The target is a PqqD family protein from an Actinomycetes bacterium.

Target sequence: MPGVPDVRPNPEVVFRRLEDEGVLVHLGTNRIYSLNRTGARLWELVAAGHGRSEVKEEMLSEFDVTEQQLEREIETLVSSLLDEGLFTVASSR

Starting binder sequence: QFFLEIEILDNESLPLTEEEVAQKFEELKENEEPTEEALKILYQIQNALNNYIKEAKKKKKKDHEAEYLLDKALDLYIKIRKKKKKKQ

In silico complex, binder last:
């Protein structure tokens, strides 16, 4: 997906998933965040090393959502995760 | 729909000793009431455990007990949070 930087989980962030919810703890800031089922899945896919295109394809297959809506939601979520320091920008490619 | 729920417990918390962490954690395990106060106490526990983990890392060591307890505190946080959201 050209034009969007690759991201990865901040190594200072602890992620714990229980069923349909996830919790993130940023050890540098001591903030606690919660992710619903779709957000937790996105985190897991990025943590597994998938790129934006692959994340989109996997989530389209798993959730009842249009591609257009999913692209917008991914962009919004990734921006929020970057703003909170939960994701970091990976080196290009 | 798609939703990131950011729950920031941005309260100034007093430092907790290891004994206070253990006491508060046992109190929460015995009473899993889905209250905002319980979530705030879990934040205090997480903060203290995080500091122990950071201090161990400075010495290139791993505080296995603190990491174990942090993992359990996060499980309890999720459990209490689900109970709060549960429609009854």
């Amino acid at each position: 997906m050209p034009g969007v930087p690759d991201v990865r989980p901040n190594p200072e962030v602890v992620f714990r998933r229980l069923e349909d919810e996830g919790v993130l703890v940023h050890l540098g800031t001591n903030r606690i965040y919660s992710l619903n089922r779709t957000g937790a899945r996105l985190w897991e896919l990025v943590a597994a090393g998938h790129g934006r295109s692959e994340v989109k394809e996997e989530m389209l297959s798993e959730f009842d959502v249009t591609e257009q809506q999913l692209e917008r939601e991914i962009e919004t979520l990734v921006s929020s995760l970057l703003d909170e320091g939960l994701f970091t920008v990976a080196s290009s490619r | 729909q798609f939703f990131l729920e950011i729950e920031i417990l941005d309260n100034e918390s007093l430092p907790l000793t290891e004994e206070e962490v253990a006491q508060k954690f046992e109190e929460l395990k015995e009473n899993e009431e889905p209250t905002e106060e319980a979530l705030k106490i879990l934040y205090q526990i997480q903060n203290a455990l995080n500091n122990y983990i950071k201090e161990a890392k400075k010495k290139k060591k791993k505080d296995h007990e603190a990491e174990y307890l942090l993992d359990k505190a996060l499980d309890l946080y999720i459990k209490i949070r689900k109970k709060k959201k549960k429609k009854q």

However plausible they look, all structures and binding effects here are computed, not measured.

## Design 1: Y77D

Y77D replaces an aromatic ring in the binder's third helix with a short acid. The starting baseline has no reliable docking position, so its contacts are unknown. The predicted effect is negative. Docking remains uncertain, leaving no contacts to explain the loss.

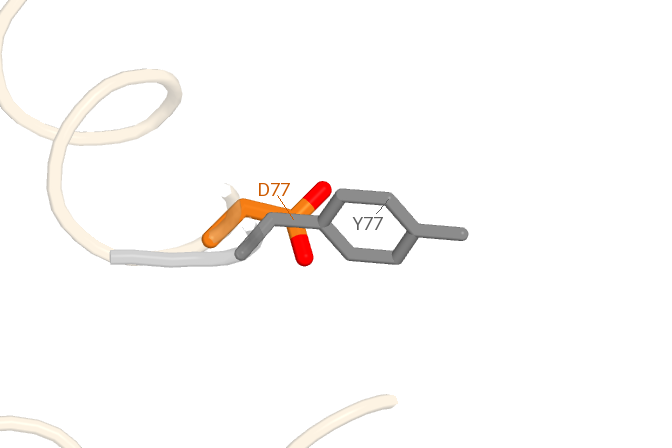
Y77D, with no target residue near enough to draw; close-ups show old side chains in gray, new ones in orange and target residues in blue. Each close-up shows one of several predicted models, with close polar atoms joined by dashes; some don't hold up in repeat predictions, and the text doesn't count them.

## Design 2: Q46F/N47Y

Two amides in the binder's second helix, neither with known contacts, become aromatic. By the score, little changes. F46 now rests against target I32 and Y47 against target N30, but these contacts bring no clear advantage, and the baseline stays.

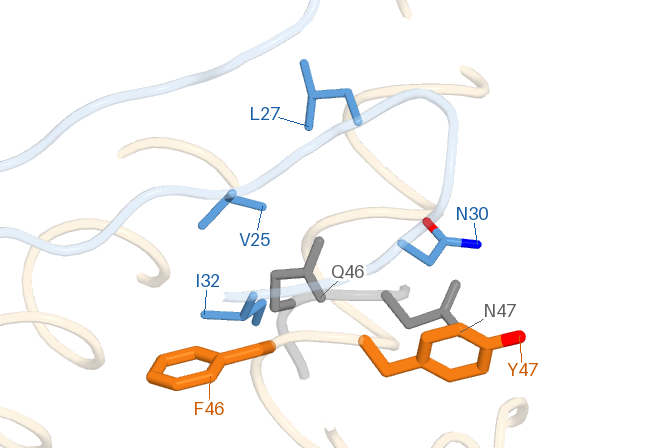
Q46F/N47Y beside target V25, L27, N30 and I32.

## Design 3: D71E/L74E

In the binder's third helix, still unplaced on the target, D71E lengthens an acid and L74E turns a hydrophobic residue into one. The design is inferior by the score. No convincing complex forms. Replacing leucine with a charge is the more drastic swap, but their effects cannot be separated.

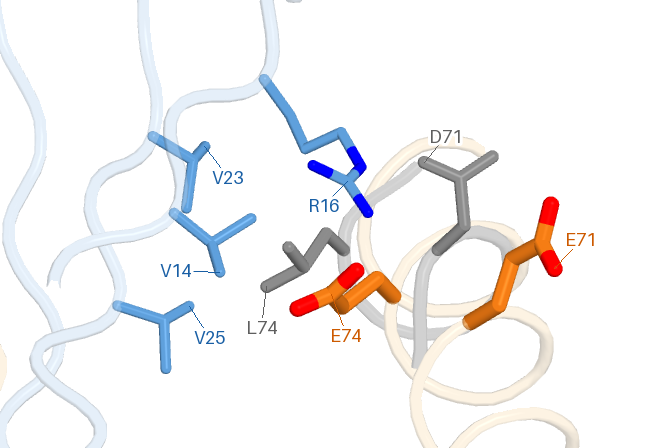
D71E/L74E near target V14, R16, V23 and V25.

## Design 4: I78T

Binder I78, also in the third helix and without established partners, becomes the smaller, polar threonine. This swap has a negative predicted effect. Placement is still unresolved, so a cost from lost hydrophobic surface is only a possibility.

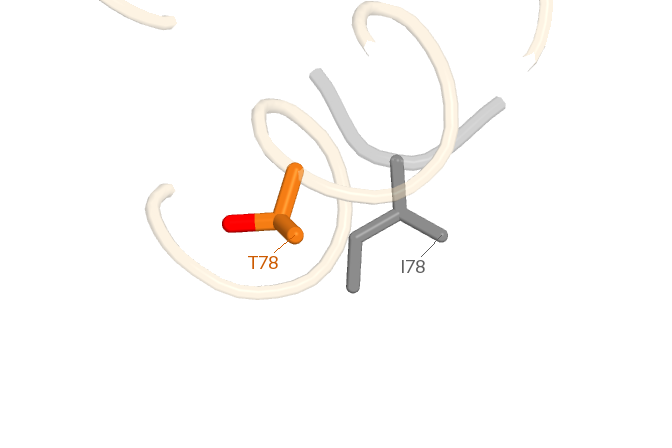
I78T, with no target residue close enough to draw.

## Design 5: Q1N

Q1N shortens the amide at the binder's N-terminus, which has no assigned contact. The predicted effect is neutral. The complex remains ill defined, and so conservative a swap is not kept.

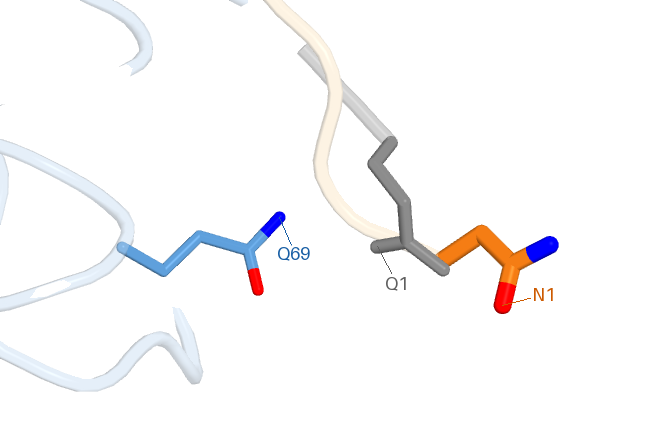
Q1N near target Q69.

## Design 6: F2N

Binder F2, in the N-terminal loop and likewise without known partners, trades its ring for an amide. The design is about level with the baseline. Since neither docks reliably, this says little about the ring's value in a bound complex.

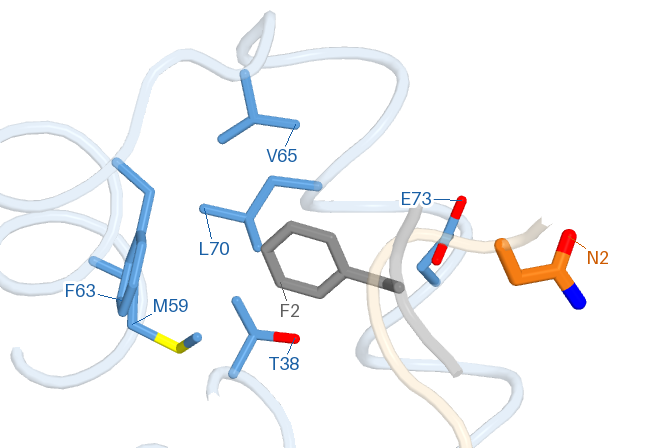
F2N near target T38, M59, F63, V65, L70 and E73.

## Design 7: I78V

I78V removes one carbon from binder I78, whose contacts remain undetermined. The score hardly moves, and docking stays uncertain. Valine resembles threonine in shape, so the contrast with design 4 suggests that polarity is the greater liability here. The baseline keeps isoleucine.

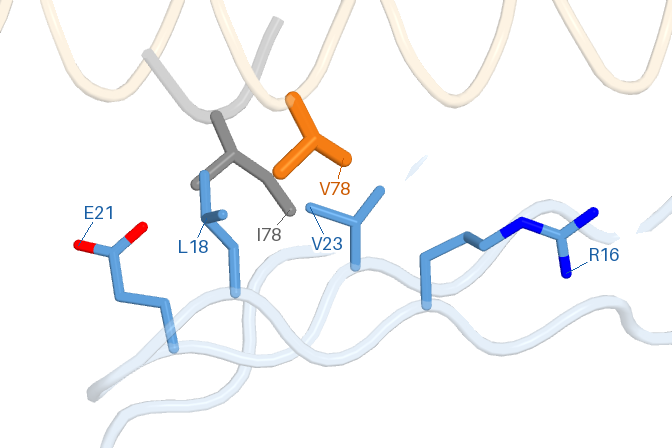
I78V near target R16, L18, E21 and V23.

## Design 8: F3Q/D75Q

Glutamine replaces both F3 in the binder's N-terminal loop and D75 in its third helix, neither of which has defined contacts. The pair makes no appreciable predicted difference. It yields no dependable complex, and the starting sequence remains the baseline.

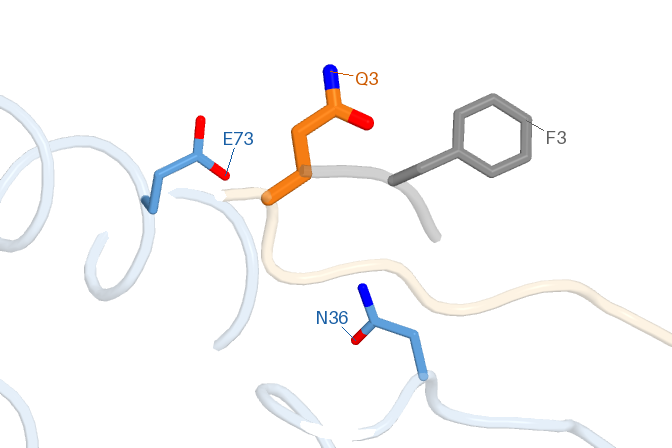
F3Q near target N36 and E73.

## Design 9: E5G/Y77F

E5G removes an acidic side chain just before the binder's first strand, and Y77F removes a hydroxyl from its third helix. Neither old residue has known partners. The design is superior by the score and becomes the baseline.

The binder now docks, with the G5 backbone hydrogen bonding to target N36, including a backbone-to-backbone bond. F77 makes no persistent target contact. Glycine's flexibility may let the loop approach closely, although either swap could be responsible.

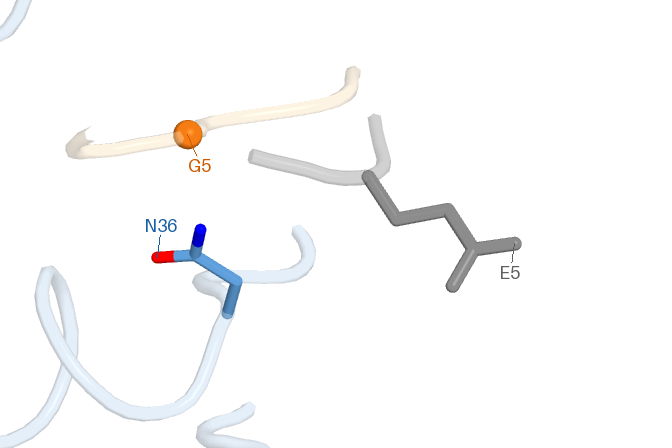
E5G beside target N36.

## Design 10: L4F

Binder L4 lies against target T38, E73, I74 and L77, with a backbone hydrogen bond to E73. L4F enlarges this loop residue. The predicted effect is strongly positive, and the swap is carried forward.

F4 keeps those packing partners and also reaches target G39, L42, M59 and L70, though the hydrogen bond is gone. The ring probably fills a largely hydrophobic pocket between target helices more completely than leucine. Elsewhere, binder F2 gains target M59 and binder D10 forms a salt bridge with target R31, while binder I6 loses target L77.

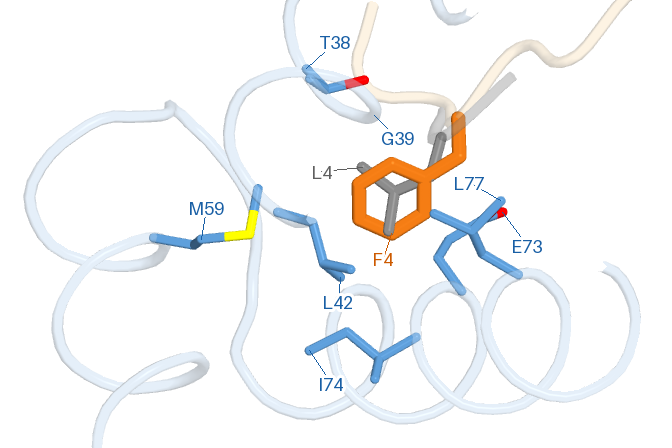
L4F among target T38, G39, L42, M59, E73, I74 and L77.

## Design 11: E7K

Binder E7, in the first strand, shares a backbone hydrogen bond with target S34. E7K reverses its charge. By the score, the result is far inferior. The binder no longer docks reliably. Lysine could make the same backbone bond, so the contacts do not explain this; altered electrostatics is one possibility.

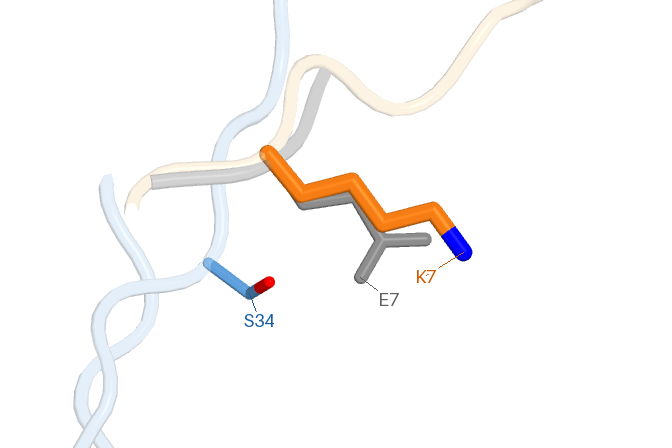
E7K beside target S34.

## Design 12: D10Y/L74I

Binder D10, in the first strand, packs and forms a salt bridge with target R31, and hydrogen bonds to the backbone of target I32. Binder L74 touches target V14, R16 and V25. Swapping in tyrosine and isoleucine has a large positive predicted effect, giving a new baseline.

Y10 packs against target I32 and pairs with it backbone to backbone, while binder I74 retains only V14. Binder N11, Y43 and L70 gain contacts with target R31, N30 and L27, respectively, and binder K82 loses its salt bridge to target E19. Better strand pairing may outweigh the lost charge pairs, but neither swap is tested alone.

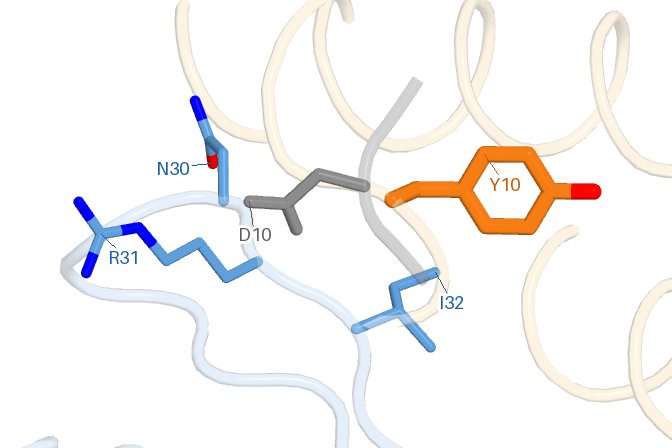
D10Y beside target N30, R31 and I32.

## Design 13: R81Y/K83E

In the binder's third helix, R81 packs and forms a salt bridge with target E21, whereas K83 has no lasting target contact. With R81Y/K83E, the predicted effect is negative.

Y81 touches target L18, E21 and V23 and hydrogen bonds to E21; E83 stays unengaged. Binder I78 loses target L18, and binder K85 its packing with E21. Both swaps make the helix less positive, which plausibly suits this acidic patch poorly.

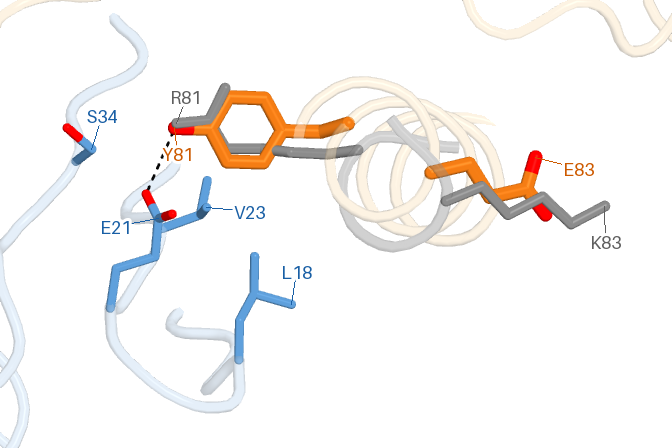
R81Y/K83E with target L18, E21, V23 and S34.

## Design 14: L9F/I78L

Binder L9 pairs with the backbone of target I32 and packs against I32, Y33 and S34. Binder I78 contacts target R16, L18 and V23. Enlarging the first and rebranching the second gives a design far inferior by the score.

L78 adds target R17, while F9 keeps its backbone bond but loses Y33. Binder Y10 also loses its bond and packing with I32, and binder N11 leaves target R31. The ring may displace the end of the strand, though I78L could contribute.

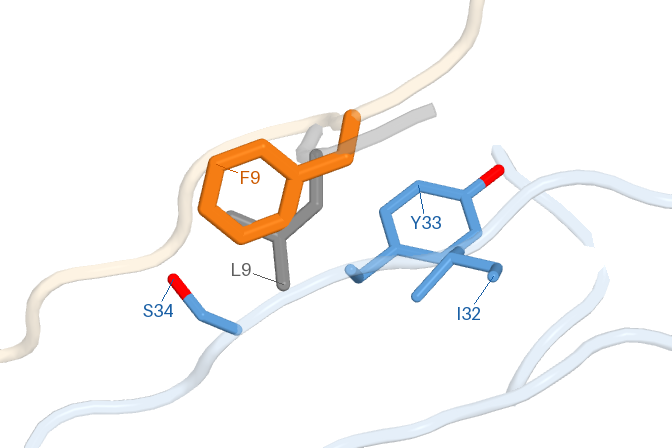
L9F beside target I32, Y33 and S34.

## Design 15: F4K/Q46L

Binder F4 fills the pocket between the target's helices, while binder Q46 only grazes target V25 and I32. F4K/Q46L proves negative in its predicted effect.

K4 touches only target N36, and L46 merely brushes I32. The loop rearranges: the binder F2 backbone bonds to target N36, T38 and E73 instead of Q69, and binder F3 loses its bond to T38. Vacating the hydrophobic pocket is the likeliest cost, although the swaps are not separated.

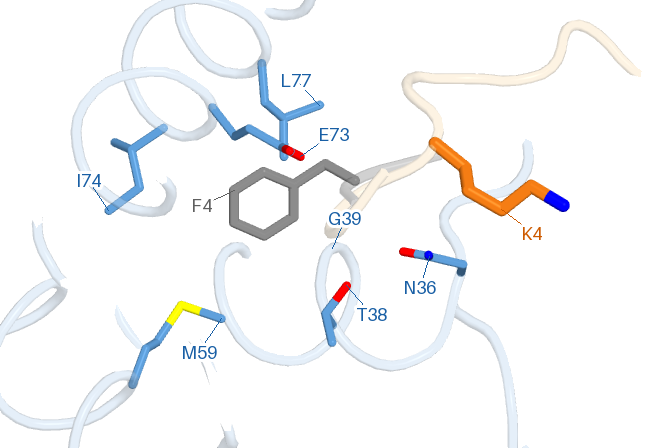
F4K with target N36, T38, G39, M59, E73, I74 and L77.

## Design 16: I8L/N11E

Binder I8, in the first strand, rests on target Y33, and N11, just beyond the strand, on target R31. I8L/N11E leaves the score essentially unchanged. L8 touches both Y33 and R31, and E11 adds a salt bridge to R31. Competition from water may limit that bridge's value. The baseline stands.

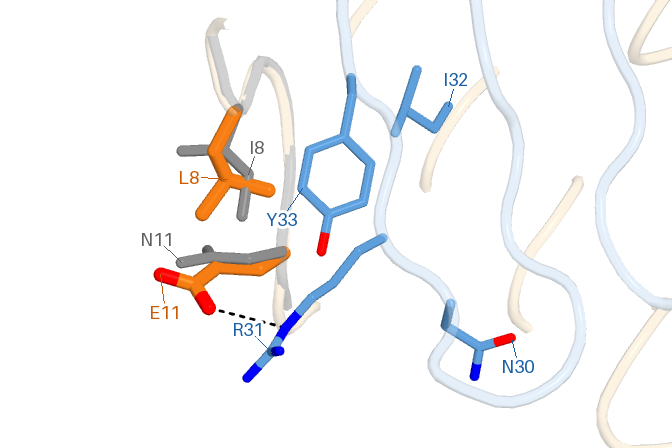
I8L/N11E beside target N30, R31, I32 and Y33.

## Design 17: I8F/I78Y

Aromatic rings replace binder I8, which contacts target Y33, and binder I78, which contacts target R16, L18 and V23. The predicted effect is strongly negative. Reliable docking disappears. Crowding at either site is plausible, but no contacts remain to test that idea.

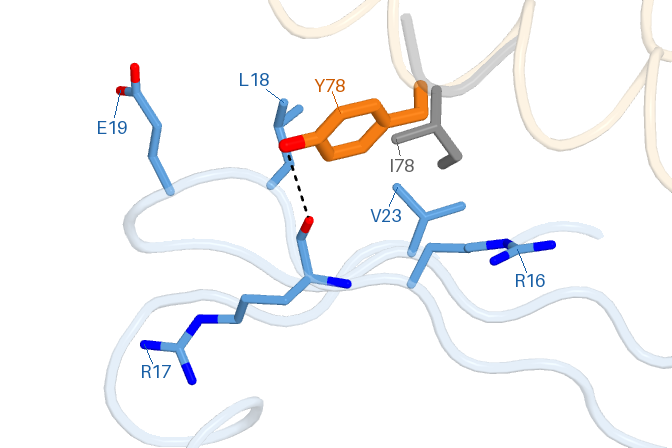
I78Y near target R16, R17, L18, E19 and V23.

## What the target wants

Design 12 is the best overall, carrying L4F/E5G/D10Y/L74I/Y77F. It is far superior to the start by the score and has a confidently predicted interface.

Final binder sequence: QFFFGIEILYNESLPLTEEEVAQKFEELKENEEPTEEALKILYQIQNALNNYIKEAKKKKKKDHEAEYLLDKAIDLFIKIRKKKKKKQ

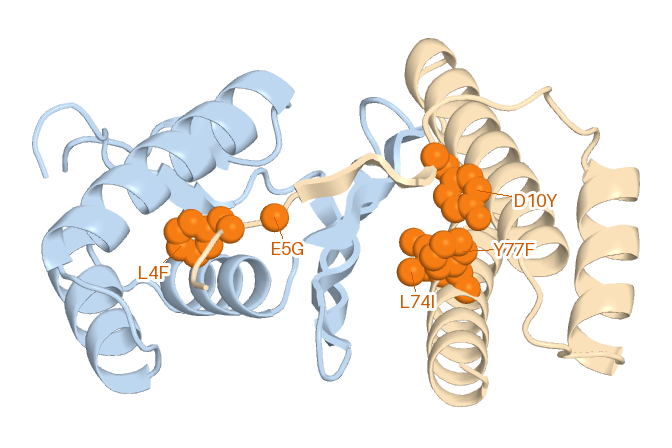
The final complex, with the target pale blue, the binder pale orange and side chains that differ from the start as orange spheres.

The predictions favor an aromatic anchor at binder position 4, in the pocket lined by target L42, M59, L70, I74 and L77. L4F is the only gain traced to a single swap. Beside it, binder F2 covers target M59, F63 and V65.

They also favor backbone pairing along target I32 to N36, through binder G5, E7, L9 and Y10. The preferred strand has glycine just before it, glutamate at 7, aliphatic residues at 8 and 9, and tyrosine at 10, though G5 and Y10 each arrive with another swap.

On the binder's helices, Y43, N47, N50 and K54 meet target L27, G28 and N30. Hydrophobic L70, I74, F77 and I78 contact target L27, V14, I32 and V23, respectively, while positive R81 and K85 pair with target E21.

The predictions argue against lysine at binder position 7, aspartate at 77 and threonine at 78. On the weaker evidence of paired swaps, they also discourage charge at 4 or 74, bulky rings at 8, 9 or 78, and removing positive charge near target E21.